# Reading the interface of a minibinder for L-rhamnose mutarotase

The target is L-rhamnose mutarotase from a Dehalococcoidia bacterium, possibly a single domain of it: MRGEQPFILLRARVKDDRATFSAWFRSQHLREVAKIPGISSVQWGETREGTMLGVYCFEDARAMQGSFGSAEAAYARGMWASWSDKLDEFSVEMHFALTPPTMTLSVN

The starting binder is an 83-residue helical protein: GIEKLIEKAKEVFEINKEYFPDDADNILPLLFDVLLIAYRRIKDPEKKKKAKKAIINYYKEILKESGTEEVEKLIEEYKKKLN

The predicted pose of the binder on its target:
Amino acid sequence: MRGEQPFILLRARVKDDRATFSAWFRSQHLREVAKIPGISSVQWGETREGTMLGVYCFEDARAMQGSFGSAEAAYARGMWASWSDKLDEFSVEMHFALTPPTMTLSVN
Amino acid sequence: GIEKLIEKAKEVFEINKEYFPDDADNILPLLFDVLLIAYRRIKDPEKKKKAKKAIINYYKEILKESGTEEVEKLIEEYKKKLN
Repeated sequence: MRGEQPFILLRARVKDDRATFSAWFRSQHLREVAKIPGISSVQWGETREGTMLGVYCFEDARAMQGSFGSAEAAYARGMWASWSDKLDEFSVEMHFALTPPTMTLSVN
Repeated sequence: GIEKLIEKAKEVFEINKEYFPDDADNILPLLFDVLLIAYRRIKDPEKKKKAKKAIINYYKEILKESGTEEVEKLIEEYKKKLN
């Protein structure tokens, strides 16, 4: 029987300059995300509408909770400073696999 | 707007405290960074001023509830970013 794996789903889209954003996300941002302690895998996708998707799986719920305060996570979150004013979609969905409701923060 | 995002951040923090009562403050940097992203997207100077006020008021609420030295330090760092 497969156990539930905690994960974060990040969604982000920019108004303009999408090719540059996509390259930055895939080659620079996700490289730093992969350094975050407790992450077991980093995968990405892109929707038809140009939204970049990041799927960050964690070893377990404690690892996800502990990761929020890490220097690596702080650095990865800080990278958004160069894109913040260009975003037309940004959300973070957190699934801890503790059977709590999914927690979502969306910047509209 | 930013006010609804703050309301959601409060809900996330309460749920997080239920499941991680001993280290709930770990999620605060994430919450603060999401608010900062939202703040930086605001173009209208009047709306941006109101958003800054609302975020700072939220920080004050956090300090009343969880005023450890670590949280105080975190908030001071994030206040500087609200330019």

The binder's first helix lies against the target's M103 and L105, and the following loop meets the target's R62, Q65 and F96. Its second helix runs past the target's F68, M94, R77, W80 and F90 toward L87 and V107.

Every structure and outcome here is a computed prediction, not a laboratory measurement. Each mutant is compared with the running best, initially the starting design.

## L5I/L30Y/Y78I

The binder's L5 rests on the target's L105, its L30 sits against the target's F68, R77 and M94, and its Y78 makes no consistent contact. What's the binding verdict on L5I/L30Y/Y78I?

Unfavorable: predicted binding is much weaker. I5 shifts to the target's V107, while Y30 keeps the leucine's partners and adds the target's V92. The ring may crowd this site, but the swaps cannot be judged separately.

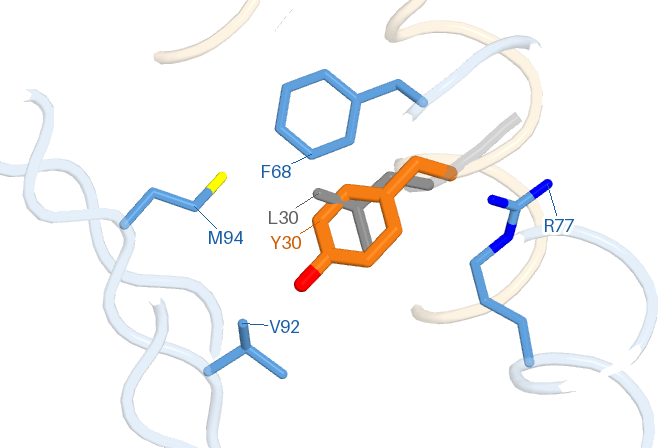
L30Y beside the target's F68, R77, V92 and M94, with the old side chain gray, the new one orange and target residues blue. Throughout, dashed lines are the polar contacts of just the one model drawn; only those that persist from model to model count as bonds in the text.

## R40Y

The binder's R40, in helix 2, lies along the target's A81 and S84. Is R40Y a gain or a loss for binding?

A predicted loss. Y40 touches only the target's S84, and the binder's K43 loses its hydrogen bond to the target's D85 backbone. A flexible arginine probably follows this surface better than a rigid ring.

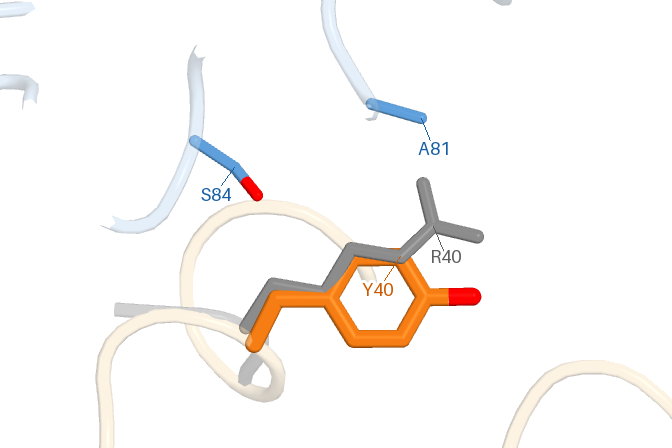
R40Y near the target's A81 and S84.

## D23E/L31Q/R41L

The binder's D23 pairs with the target's R62 and hydrogen-bonds to Q65, while its L31 grazes the target's L105. Its R41 touches the target's V107 and hydrogen-bonds to the L87 and N108 backbone. Is D23E/L31Q/R41L a poorer binder than the running best?

Yes, far poorer in the prediction. E23 and Q31 preserve the old contacts, but L41 cannot make the arginine's hydrogen bonds, and the binder's I37 leaves the target's W80. Those losses, or a polar glutamine in a greasy spot, could contribute.

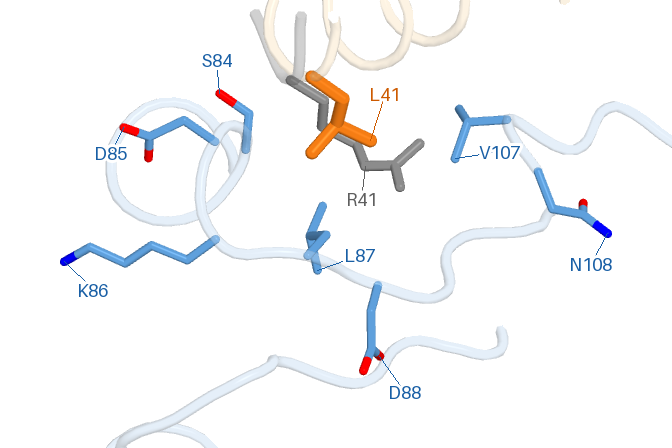
R41L among the target's D85, L87, V107 and N108.

## R41K

Here the binder's R41, with its bonds to the target's L87 and N108 backbone, changes alone. Does R41K reduce the binder's hold?

No, the predicted hold is about the same, and arginine stays. K41 touches the target's L87 and N108 without those hydrogen bonds, suggesting that they are dispensable when the side chain remains long and positive.

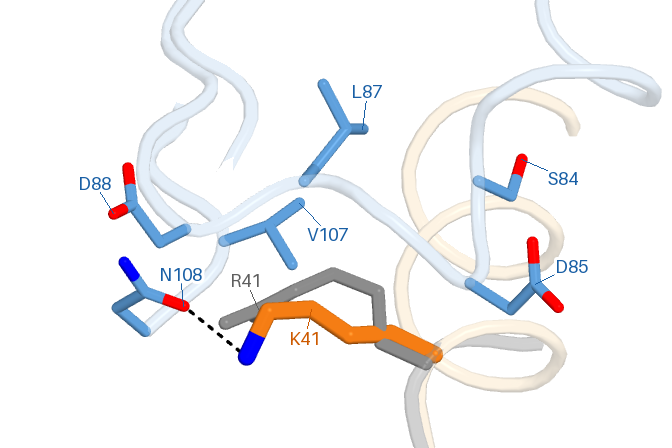
R41K near the target's L87, V107 and N108.

## L5T/D23Y/I27R

The binder's L5 touches the target's L105, its D23 engages the target's R62 and Q65, and its I27 leans on the target's F68. Does L5T/D23Y/I27R favor binding or disfavor it?

It strongly disfavors predicted binding. The model finds no reliable placement, so there are no new contacts to read. Removing an acid and putting a charge against an aromatic ring are both plausible costs.

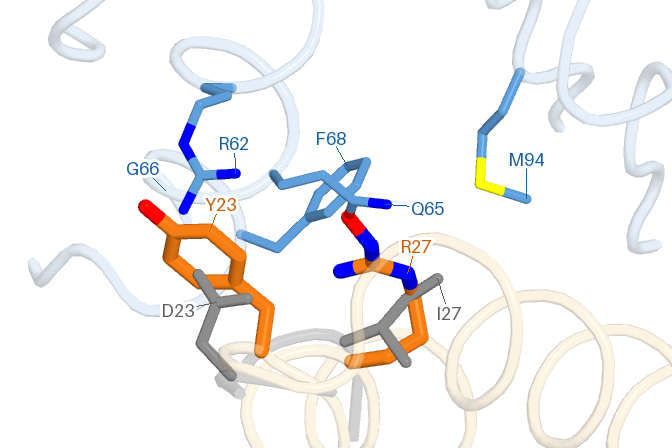
I27R and D23Y with the target's R62, Q65, F68 and M94.

## P29Y

The binder's P29, in helix 2, only brushes the target's F68 and R77. Should P29Y be considered a gain-of-binding mutant?

No, it is predicted to be neutral and is not kept. Y29 settles against the target's F68 and G69, but the binder's L30 and R40 lose touch with the target's R77 and A81, respectively. The changes may cancel.

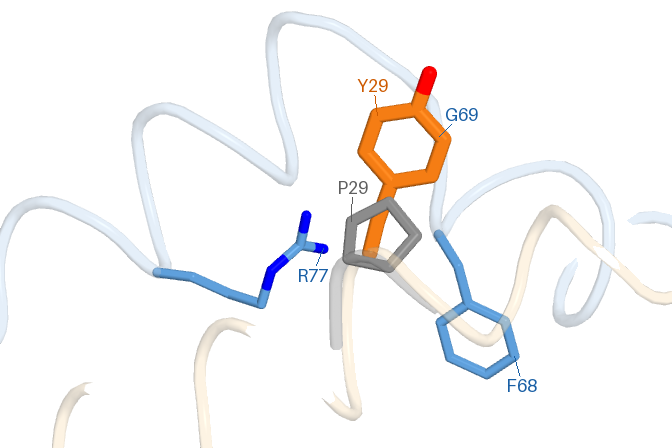
P29Y near the target's F68, G69 and R77.

## D23R/D33E/K43E

The binder's D23 and D33 form salt bridges with the target's R62 and R77, respectively, and its K43 bonds to the target's D85 backbone. What's the verdict on D23R/D33E/K43E?

Unfavorable: weaker predicted binding. R23 makes hydrogen bonds but brings positive charge close to the target's R62, and E33 touches the target's R77 without a salt bridge. New pairings, of binder E43 with target K15 and binder D22 with target R62, apparently do not compensate.

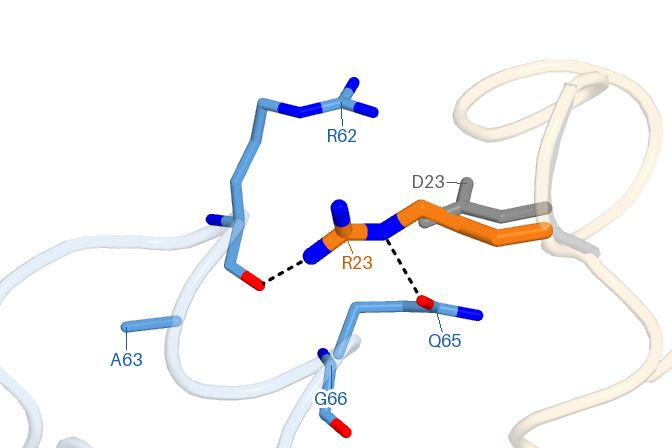
D23R beside the target's R62, Q65 and G66.

## Y19M

The binder's Y19, at the end of helix 1, rests on the target's L98 and P100. Is Y19M a gain or a loss?

A predicted gain, and this mutant becomes the running best. M19 lies against the target's F96 instead. The binder's D22 takes over the salt bridge to the target's R62 from D23, and the binder's N26 gains a hydrogen bond to the target's G66 backbone. Flexible, nonpolar methionine may let this region seat more comfortably.

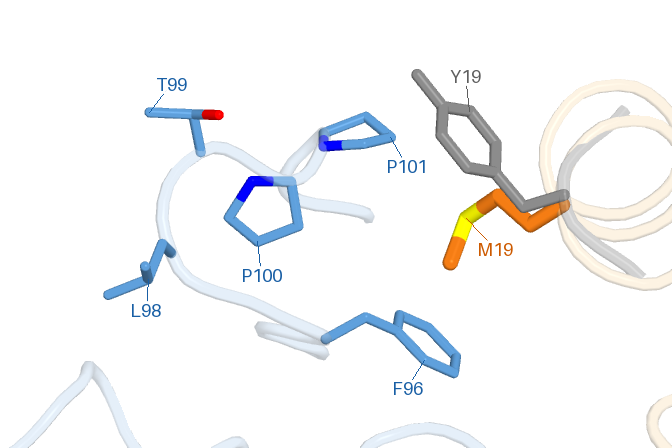
Y19M with the target's F96, L98 and P100.

## L31W

In the running best, the binder's L31 sits against the target's L105. Is L31W a poorer binder?

Yes, it is predicted to be far poorer, and no dependable complex emerges. Tryptophan is hydrophobic too, so its bulk is the likely difficulty.

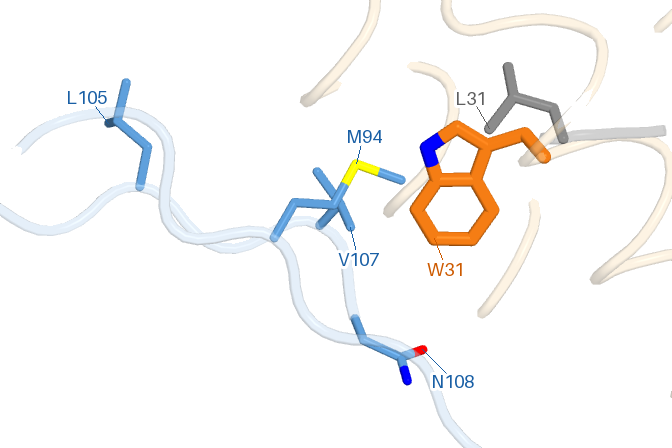
L31W near the target's M94, L105 and V107.

## I27T

The binder's I27, early in helix 2, presses on the target's F68. Does I27T loosen the binder's hold?

Yes, the modelled hold is greatly reduced. T27 still touches the target's F68 and adds a hydrogen bond to Q65, while the binder's N26 loses its bonds to the target's backbone. A new polar contact seems a poor exchange for hydrophobic coverage of the ring.

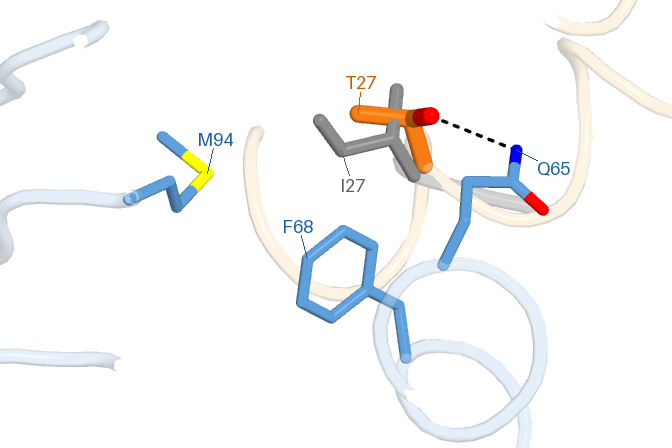
I27T beside the target's Q65, F68 and M94.

## P29E/L30F/R41A

The binder's P29 skims the target's F68, G69 and R77, and its L30 contacts the target's F68, R77 and M94. Its R41 engages the target's L87 and V107. Does P29E/L30F/R41A favor binding or disfavor it?

It heavily disfavors predicted binding. F30 extends to the target's V92 and L105, while E29 and A41 make only glancing contact. Ring crowding and the missing long side chain are both suspects.

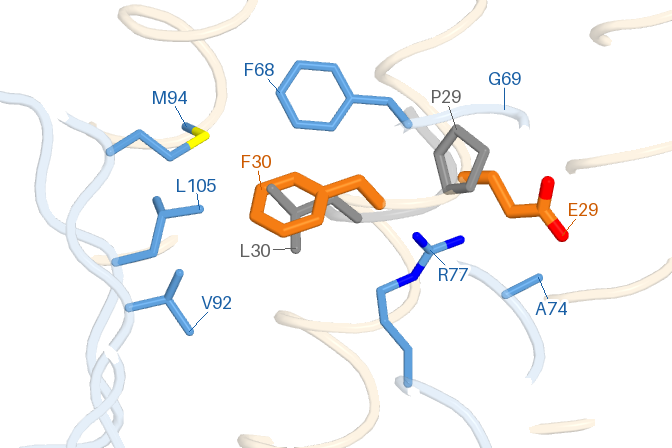
L30F and P29E near the target's F68, A74, R77, V92 and M94.

## L30F/L31A/V34I

The binder's L30 meets the target's F68, R77 and M94, while its L31 and V34 share the target's L105. Should L30F/L31A/V34I count as a gain-of-binding mutant?

No, it loses a great deal of predicted binding. F30 reaches the target's V92 and L105 but leaves F68, A31 nearly loses contact, and I34 adds the target's F90. Redistributing bulk may unseat helix 2, though no swap is isolated.

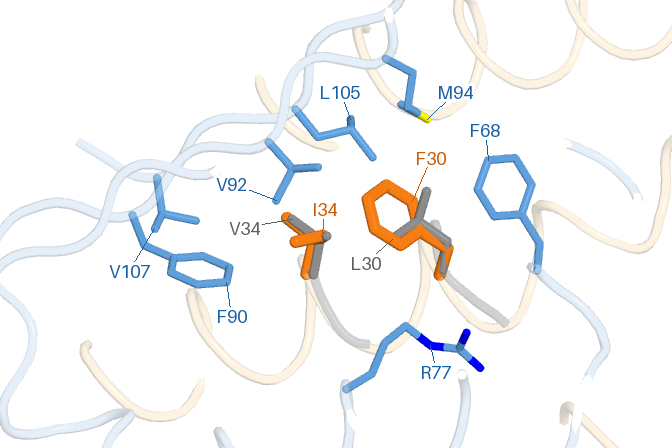
L30F and V34I among the target's F68, F90, V92, M94 and L105.

## N16M/L30Y/K43R

The binder's N16 hydrogen-bonds to the target's Q65, its L30 lies in the target's F68 and M94 patch, and its K43 forms a salt bridge and a backbone hydrogen bond with the target's D85. What's the verdict on N16M/L30Y/K43R?

Unfavorable: far weaker predicted binding. M16 trades its hydrogen bond for packing against the target's Q65, F68 and F96. Y30 moves from the target's M94 toward V92 and L105, and R43 hardly reaches the target's D85. Lost polar bonds and the ring could each play a part.

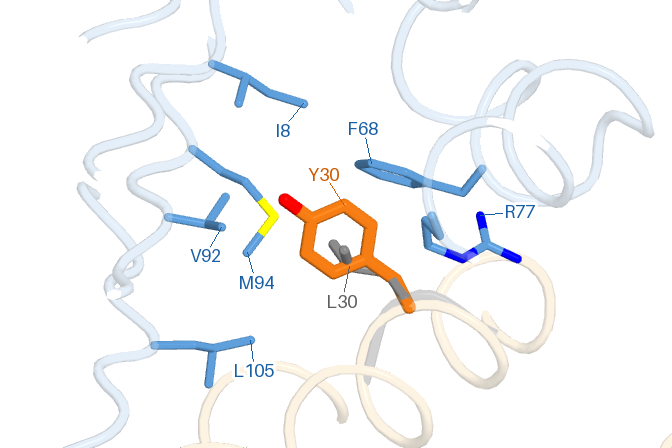
L30Y with the target's F68, R77, V92, M94 and L105.

## D33N

The binder's D33, midway along helix 2, forms a salt bridge with the target's R77. Is D33N a gain or a loss?

A large predicted loss. N33 still touches the target's R77, but the salt bridge disappears. Because asparagine is nearly the same size, charge is the likely explanation. The earlier mutant containing E33 also lacked this bridge, so reach may matter too.

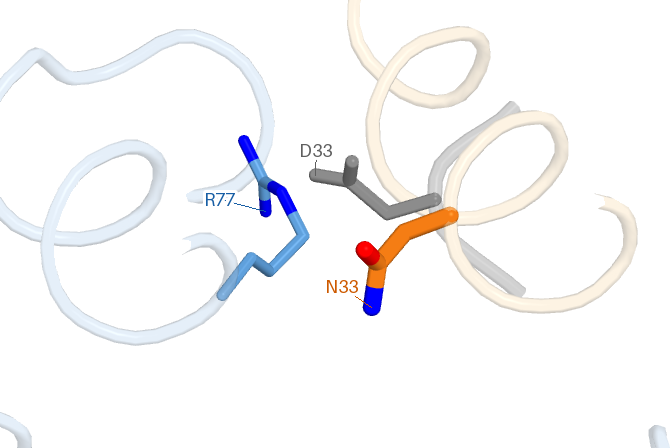
D33N beside the target's R77.

## A9S

The binder's A9, in helix 1, has only marginal contact with the target's L105. Is A9S a poorer binder than the running best?

No, it is predicted to be equivalent, and alanine stays. S9 remains just as peripheral, which probably leaves room for a small hydroxyl group.

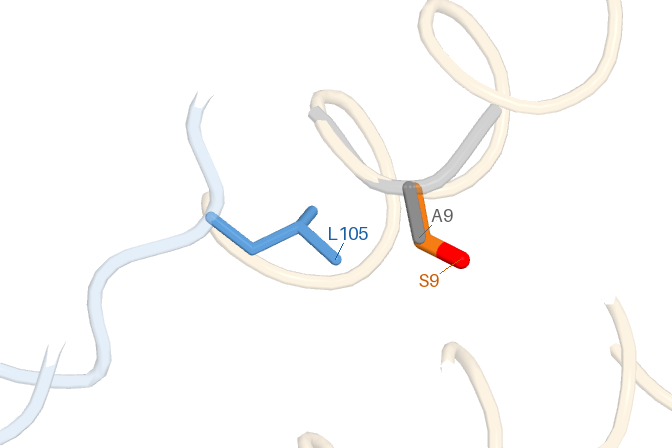
A9S near the target's L105.

## I15Q/N26G/G67P

The binder's I15 touches the target's P101 and M103, and its N26 bonds to the target's Q65 and G66 backbone. Its G67 lies in a loop with no lasting target contact. Does I15Q/N26G/G67P reduce the binder's hold?

No, the predicted hold becomes firmer, and all three swaps join the running best. Q15 keeps the target's M103, G26 gives up the backbone bonds, and P67 stays off the interface. The binder's D23 gains a hydrogen bond to the target's Q65, and its P29 now rests on the target's F68. Glycine might permit a closer approach and proline might stiffen the loop, but the contacts do not settle which swap helps.

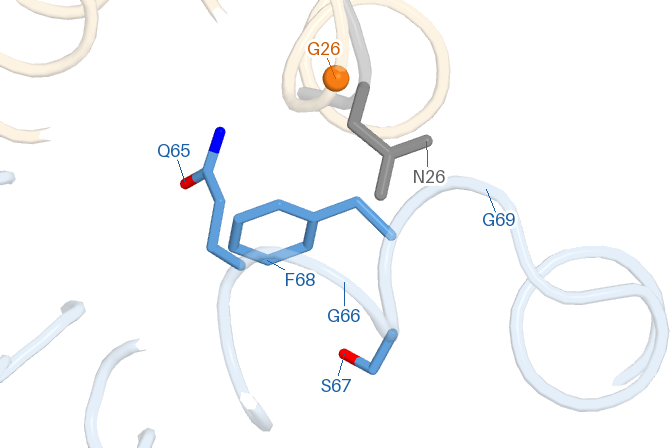
N26G beside the target's Q65, G66, F68 and G69.

## L30R

The binder's L30 now sits against the target's F68 and M94. Does L30R favor binding or disfavor it?

It sharply disfavors predicted binding, leaving no credible docked arrangement. Arginine would probably force positive charge into a hydrophobic patch near the target's R77.

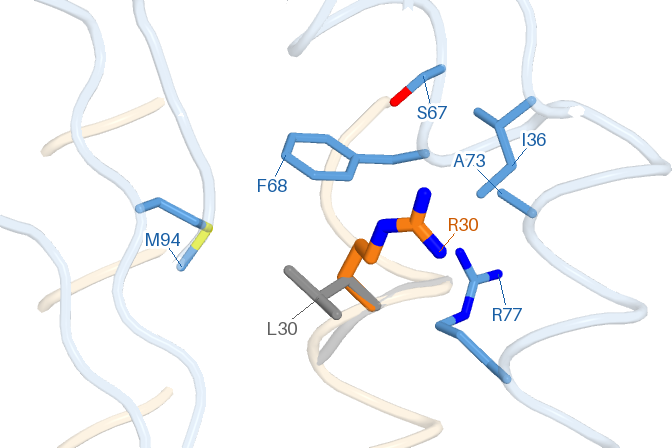
L30R, laid onto the earlier design's pose, near the target's F68, R77 and M94.

## The resulting design

The best design overall carries I15Q/Y19M/N26G/G67P: GIEKLIEKAKEVFEQNKEMFPDDADGILPLLFDVLLIAYRRIKDPEKKKKAKKAIINYYKEILKESPTEEVEKLIEEYKKKLN

Its interface is modelled with confidence, and its predicted binding is far better than that of the start.

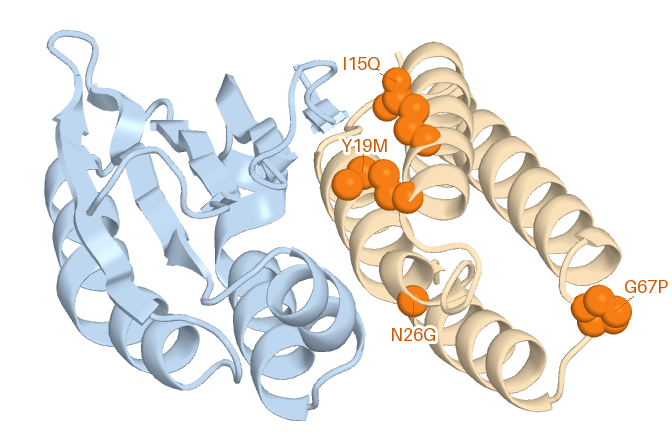
The final complex, with the target pale blue, the binder pale orange and side chains that differ from the start as orange spheres.

## What this target wants

The predictions favor medium-sized aliphatic side chains along helix 2: the binder's I27 and L30 against the target's F68 and M94, and its L31 against the target's L105. Threonine at 27, arginine at 30 and tryptophan at 31 each cost heavily alone. Every mutant with a ring at 30 also fares badly, though always alongside other swaps. The binder's V12, F20, V34, I37 and A38 extend the nonpolar surface, but none is tested alone.

Around this core, the predictions favor aspartate at binder position 33, facing the target's R77, and methionine over tyrosine at 19, near the target's F96. An acid in the binder's loop pairs with the target's R62. Arginine is preferred to tyrosine at binder position 40, while either arginine or lysine serves at 41. The binder's Q15, G26 and P67 are supported only as a set, and its positions 9 and 29 tolerate the single swaps tried.

Avoid extra bulk or polarity in the core, keep the salt bridge to the target's R77, and do not assume that an added contact means stronger predicted binding.